How does a small helical protein grip the face of a β-sheet? On this target, a TriTu family immunity protein from Streptomyces, the strands present valines and tryptophans among acidic and polar side chains, so a binder has to deal with greasy and water-loving groups side by side.

Target sequence: MTIFEGDHQPPNLPDALTTWFAKNDEVLRTRGITAELRHSPEDGRLKNSAWLTMEAGNRVAQITVWNSGEAELDFVDLGSGDNRPEHRDLKTEQELHALVGSILDWIVLGTNG

The starting minibinder, 63 residues long: ISPERRALFLYYVHRRYYEEFKREKPGLGPGELIELAMKKLVRELHPTPEEVKRVRALVKAAQ

Modelled complex:
């Protein structure tokens, strides 16, 4: 399988997530969504990460992204304790933006209950 | 996010890790499983030391 091995680098997902959050944090607050972004330490590691925690009502999700192109998601309902992990391999910044949008949709849907 | 709500989020993820380790290593006692799950939580979700302390308090309260 060589679909994407011809491209020598995926997007820098931690940088992309940081940029997205900087652009969107006020809109999130206006929608009642609390979000917080953090990064891995800058200690010379080859695989850097960033993670964004998003929440409203009883729903909390965290997306963690690495500069390898991987993303891990944790979805939790604080009322029931139900939670699930999800894994993605993201090839573009557009895929990252769409994924974050779907997480936010899930969070907002829970506030309609 | 309030510290209490973030800790609860982390606590539920820790519980999932605990149950996974319990299935993988059925011979370990609860304390050992709590610590394995805590190490994974720290590695994967990078909680602050204060968040870890809050998660530990939630784990203790649930026992």
């Amino acid at each position: 399988m060589t679909i994407f091995e011809g491209d020598h680098q995926p997007p820098n997902l931690p940088d992309a997530l940081t940029t997205w959050f900087a652009k969107n944090d006020e809109v999130l607050r206006t929608r009642g969504i609390t979000a917080e972004l953090r990064h891995s330490p800058e200690d010379g590691r080859l695989k850097n990460s960033a993670w964004l925690t998003m929440e409203a009502g009883n729903r909390v999700a965290q997306i963690t992204v690495w500069n390898s192109g991987e993303a891990e998601l944790d979805f939790v309902d604080l009322g029931s304790g139900d939670n699930r992990p999800e894994h993605r391999d993201l090839k573009t910044e557009q895929e990252l933006h769409a994924l974050v949008g779907s997480i936010l949709d899930w969070i907002v849907l829970g506030t309609n209950g | 996010i309030s510290p209490e709500r973030r800790a609860l989020f982390l606590y539920y993820v820790h519980r999932r890790y605990y149950e996974e380790f319990k299935r993988e290593k059925p011979g370990l006692g609860p304390g050992e499983l709590i610590e394995l799950a805590m190490k994974k939580l720290v590695r994967e979700l990078h909680p602050t030391p204060e968040e870890v302390k809050r998660v530990r308090a939630l784990v203790k309260a649930a026992q």

All structures and outcomes here are computed predictions, not laboratory measurements. Each step alters the baseline, the best design so far, and only improvements carry forward.

## Step 1: positions 1, 12 and 45

Changing I to M at position 1, Y to H at 12 and L to Q at 45 is predicted to leave the binder less able to bind. The binder's Y12 rested against target L78 and hydrogen-bonded to its backbone, and the shorter histidine does neither. That loss may outweigh new contacts from M1 to target T53 and from Q45 to target Q62.

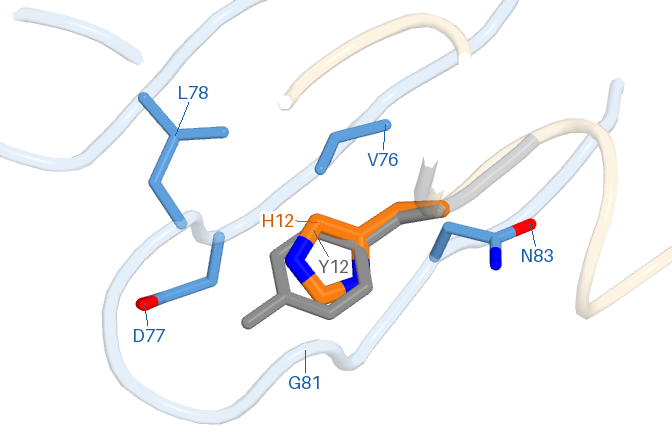
Y to H at position 12, with the old side chain gray, the new one orange, and target residues including V76, L78 and G81 blue. Only one of the repeated predictions is pictured each time, with dashes for its possible hydrogen bonds; the text counts only contacts that most of the models share.

## Step 2: positions 6, 8 and 9

After R to M at position 6, L to R at 8 and F to S at 9, predicted affinity falls sharply, and no reliable binding arrangement emerges. The binder's F9 lay across target V60, A61, Q62, D74 and V76, while its L8 touched target L78. Making both polar probably strips away hydrophobic contact.

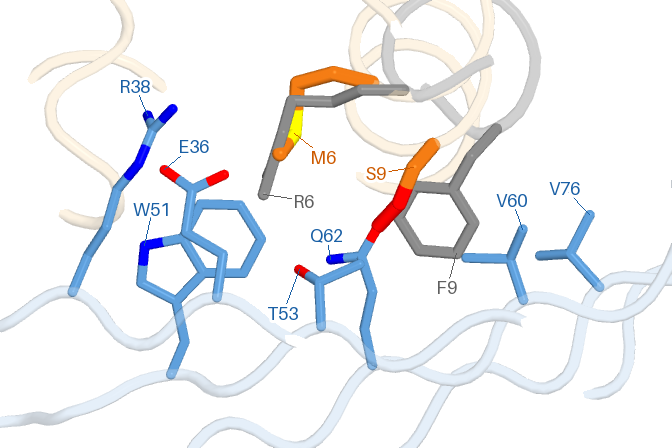
F to S at position 9 and R to M at 6, with target R38, T53, V60 and V76.

## Step 3: positions 5, 12 and 45

With R to G at position 5, Y to E at 12 and L to K at 45, the binder is expected to bind far more loosely. Its placement becomes uncertain, but glycine cannot reproduce R5's salt bridge to target E55, and glutamate seems ill suited to target V76 and L78.

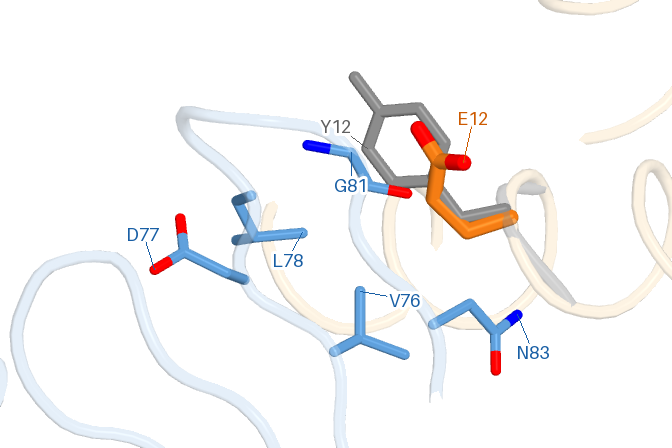
Y to E at position 12, with target V76, D77 and L78.

## Step 4: positions 1 and 21

I to M at position 1 with F to Y at 21 is modelled as affinity-enhancing, and becomes the baseline. The flexible methionine keeps isoleucine's contacts with target E55 and V60, adds T53 and makes a backbone hydrogen bond with E55. Binder position 21 has no consistent contact before or after, so M1 is the likelier contributor, though neither substitution is tested alone.

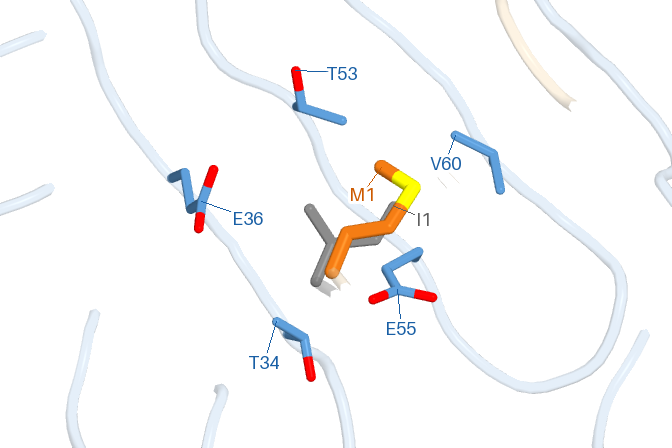
I to M at position 1, with target T53, E55 and V60.

## Step 5: positions 6, 9 and 16

R to N at position 6, F to I at 9 and R to S at 16 are predicted to leave the binder much less able to bind, with no dependable pose. Branched isoleucine may cover target V60 and V76 less well than a flat ring, and serine cannot keep R16's salt bridge to target D74.

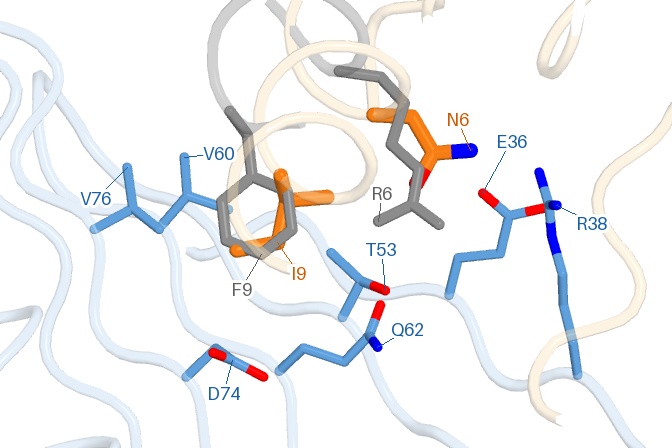
F to I at position 9 and R to N at 6, with target R38, V60, Q62 and V76.

## Step 6: positions 9 and 45

Following F to T at position 9 and L to A at 45, computed affinity drops steeply and the binder has no clear placement. Both original side chains leaned on target Q62, so shrinking them together plausibly hollows out the middle of the interface.

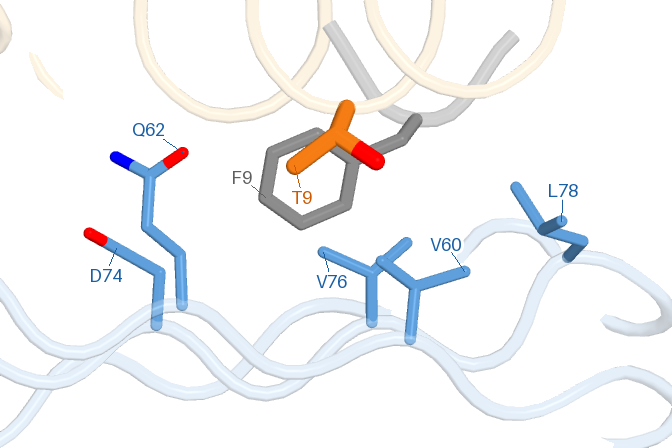
F to T at position 9, with target V60, Q62 and V76.

## Step 7: positions 12, 13 and 44

With Y to L at position 12, V to F at 13 and E to H at 44, the modelled binder holds on more loosely. Its F13 gains contacts along target D74 to V76 and N83 to P85, and its H44 hydrogen-bonds to target E72. The losses apparently matter more: L12 misses target V76 and L78, and binder R16 loses its bridge to target D74.

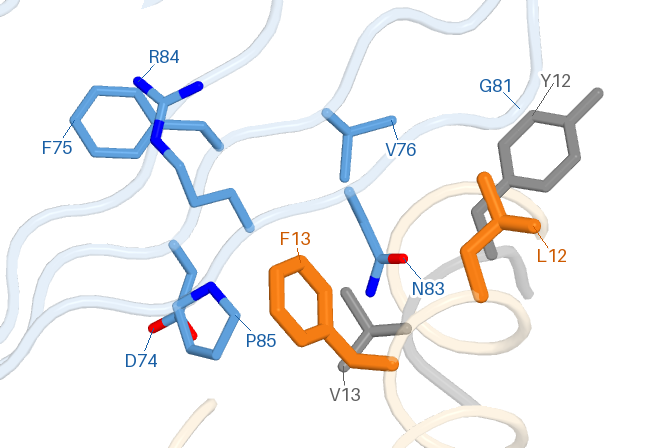
V to F at position 13 and Y to L at 12, with target D74, V76, N83 and P85.

## Step 8: positions 15 and 45

R to G at position 15 with L to Y at 45 is predicted to be strongly affinity-reducing. The contacts don't explain it: binder R15 only grazed the target, and Y45 adds a hydrogen bond to target D74. Glycine may destabilize the first helix.

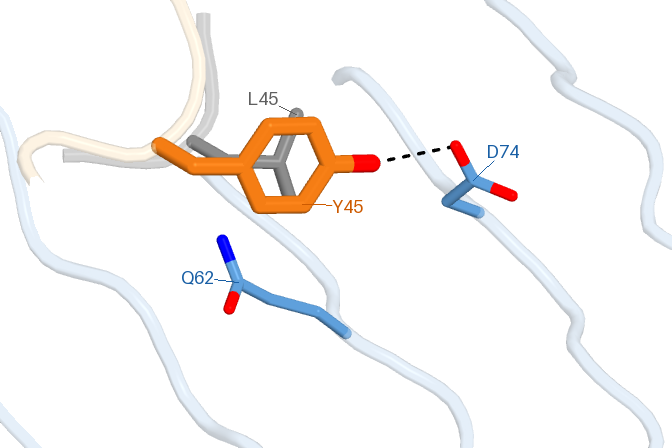
L to Y at position 45, with target Q62 and D74.

## Step 9: positions 45, 46 and 51

L to N at position 45, H to G at 46 and E to D at 51 are expected to leave binding about the same, so the baseline stays. Packing against target Q62, D74 and W51 gives way to hydrogen bonds with Q62, W51 and R38, apparently an even trade. Binder D51 keeps the salt bridge to target R38.

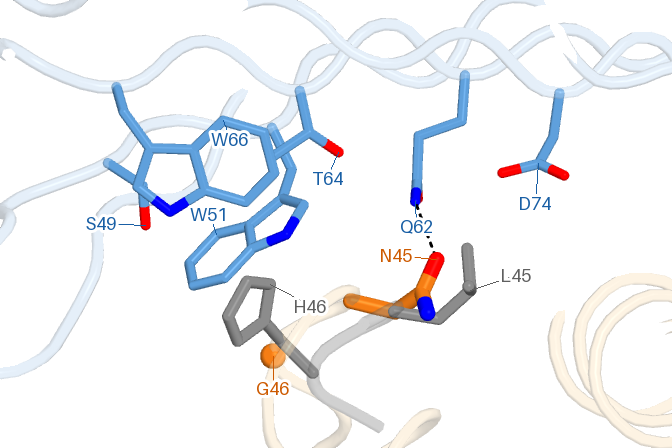
L to N at position 45 and H to G at 46, with target W51, Q62 and D74.

## Step 10: position 44

After E to K at position 44, predicted affinity increases, and the substitution is kept. The glutamate sat close to another negative charge, target E72, whereas lysine forms a salt bridge with it. Turning repulsion into attraction is the natural explanation for this isolated change.

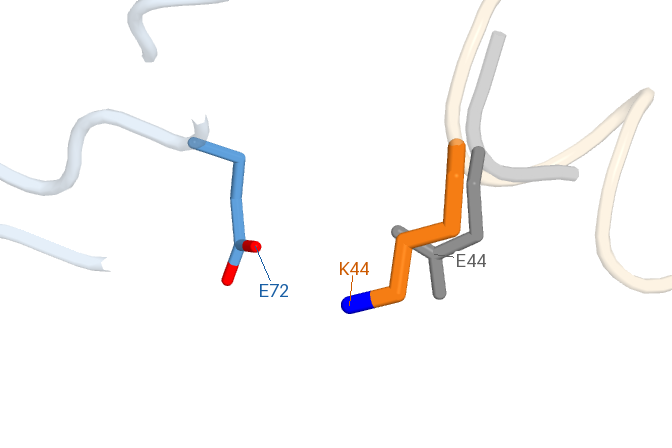
E to K at position 44, with target E72.

## Step 11: positions 16 and 44

With R to W at position 16 and K to Q at 44, the binder is predicted to bind more loosely. Tryptophan lies against target N83, R84 and P85, and glutamine hydrogen-bonds to target E72. Neither is charged, however, and losing the salt bridges to target D74 and E72 together may be the cost.

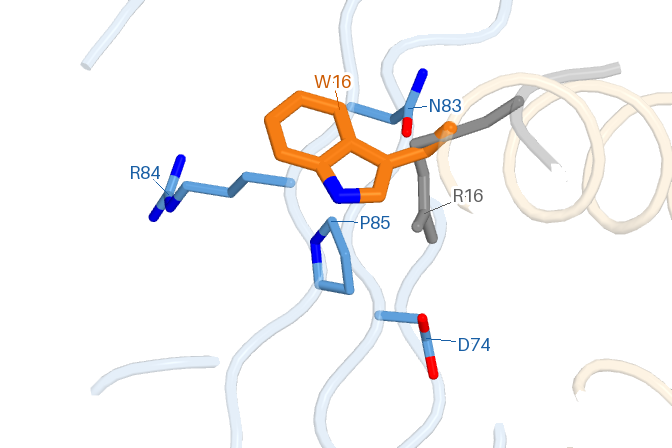
R to W at position 16, with target D74, N83, R84 and P85.

## Step 12: positions 46 and 51

H to N at position 46 with E to D at 51 is computed to be affinity-enhancing, and both join the baseline. Asparagine preserves the contact with target W51, while the shorter acid lets go of target R38. The benefit may be indirect, since binder R6 gains a salt bridge to target E36.

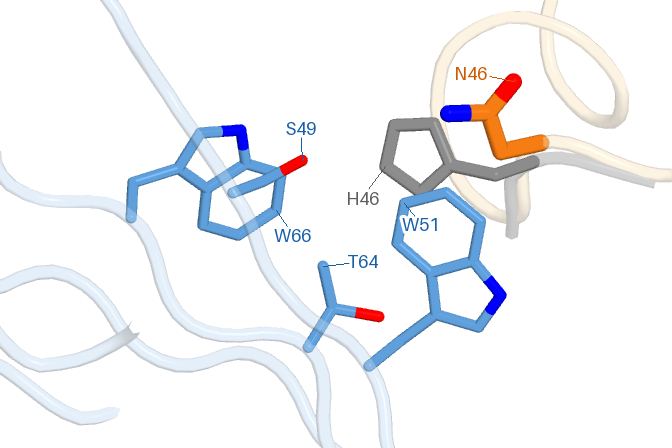
H to N at position 46, with target S49, W51, T64 and W66.

## Step 13: positions 8, 16 and 17

L to S at position 8, R to T at 16 and Y to K at 17 are predicted to leave the binder better able to bind, and all carry forward. Threonine keeps the hydrogen bond to target N83 and the contact with P85, but gives up the bridge to D74. Serine hardly reaches target L78, lysine makes no lasting contact, and binder K44 loses its bridge to target E72.

Elsewhere, binder F9 picks up target A61, and binder R15 hydrogen-bonds to the backbone of target G81. These mixed changes offer no clear explanation for the gain.

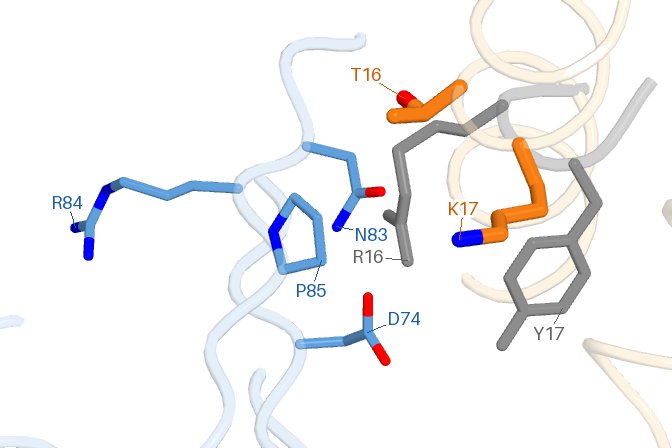
R to T at position 16 and Y to K at 17, with target D74, N83 and P85.

## Step 14: positions 9 and 46

Following F to W at position 9 and N to G at 46, modelled affinity decreases. The larger ring still covers target V60 and V76, but trades A61 and D74 for T53, and glycine gives up the packing against target W51. Binder M1 and R5 also lose contacts, suggesting that the extra bulk nudges the helix.

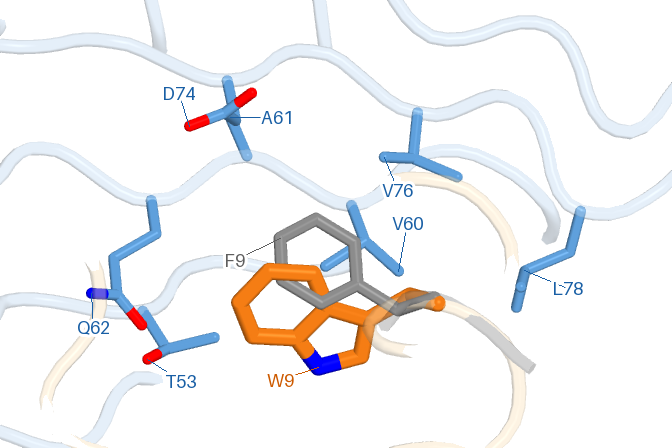
F to W at position 9, with target T53, V60, Q62 and V76.

## Step 15: positions 5 and 9

With R to M at position 5 and F to R at 9, the binder is expected to bind far more loosely, and no convincing pose remains. Swapping the chemistry probably hurts twice, removing the charge that paired with target E55 and putting one over target V60 and V76.

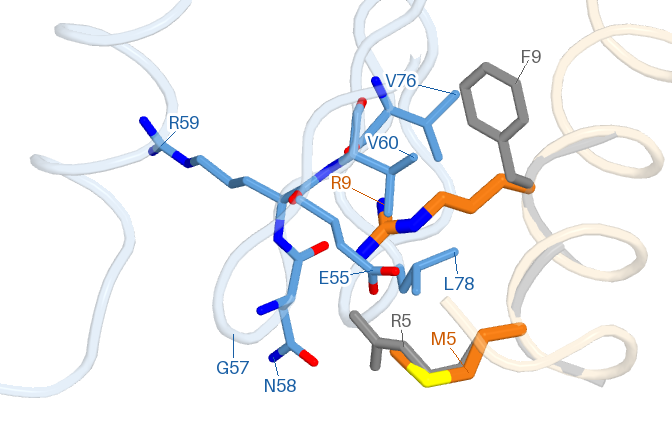
F to R at position 9 and R to M at 5, laid onto the earlier design's pose, with target E55, V60, V76 and L78.

## Step 16: positions 1 and 9

M to Y at position 1 with F to H at 9 is predicted to be strongly affinity-reducing, leaving the binder's placement unresolved. Histidine is aromatic but perhaps too small and polar for target V60 and V76, and tyrosine may also fit poorly beside target T53 and E55.

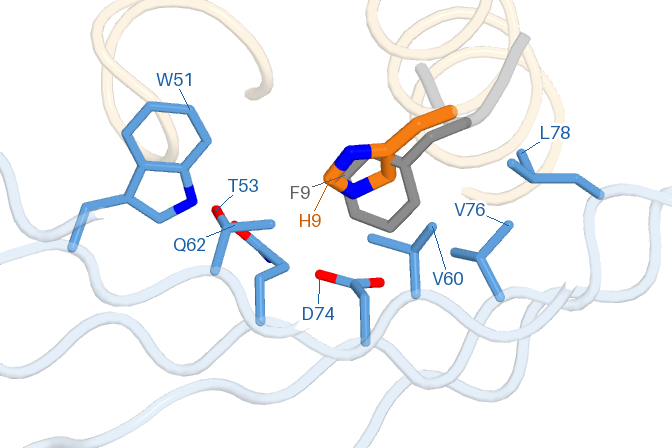
F to H at position 9, with target V60, Q62 and V76.

## What this target wants

The best design comes from step 13 and is predicted to bind far better than the start. It carries the new residues M1, S8, T16, K17, Y21, K44, N46 and D51.

Its sequence: MSPERRASFLYYVHRTKYEEYKREKPGLGPGELIELAMKKLVRKLNPTPEDVKRVRALVKAAQ

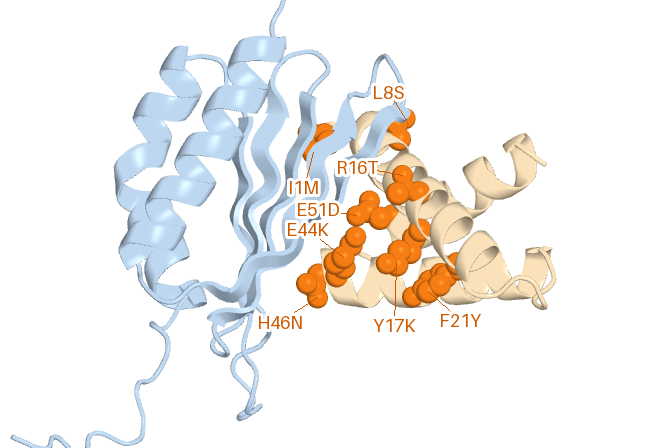
The whole final complex, with the target pale blue, the binder pale orange, and side chains that differ from the start as orange spheres.

The predictions favor phenylalanine at binder position 9, spread over target V60, Q62 and V76, and tyrosine at 12, against target V76, L78 and G81. They also favor arginine at 5, paired with target E55. Every variant replacing one of these fares worse, although each includes other substitutions.

The cleanest evidence is for lysine at position 44, which in the final design touches target E72 and forms a salt bridge with D74. Around the edges, methionine at 1 suits target T53 and V60, a small polar threonine at 16 suffices for target N83, and asparagine at 46 sits against target W51.

The predictions argue against an acid at position 44, against smaller, polar, charged or bulkier replacements at 9, and, more tentatively, against glycine within the first helix.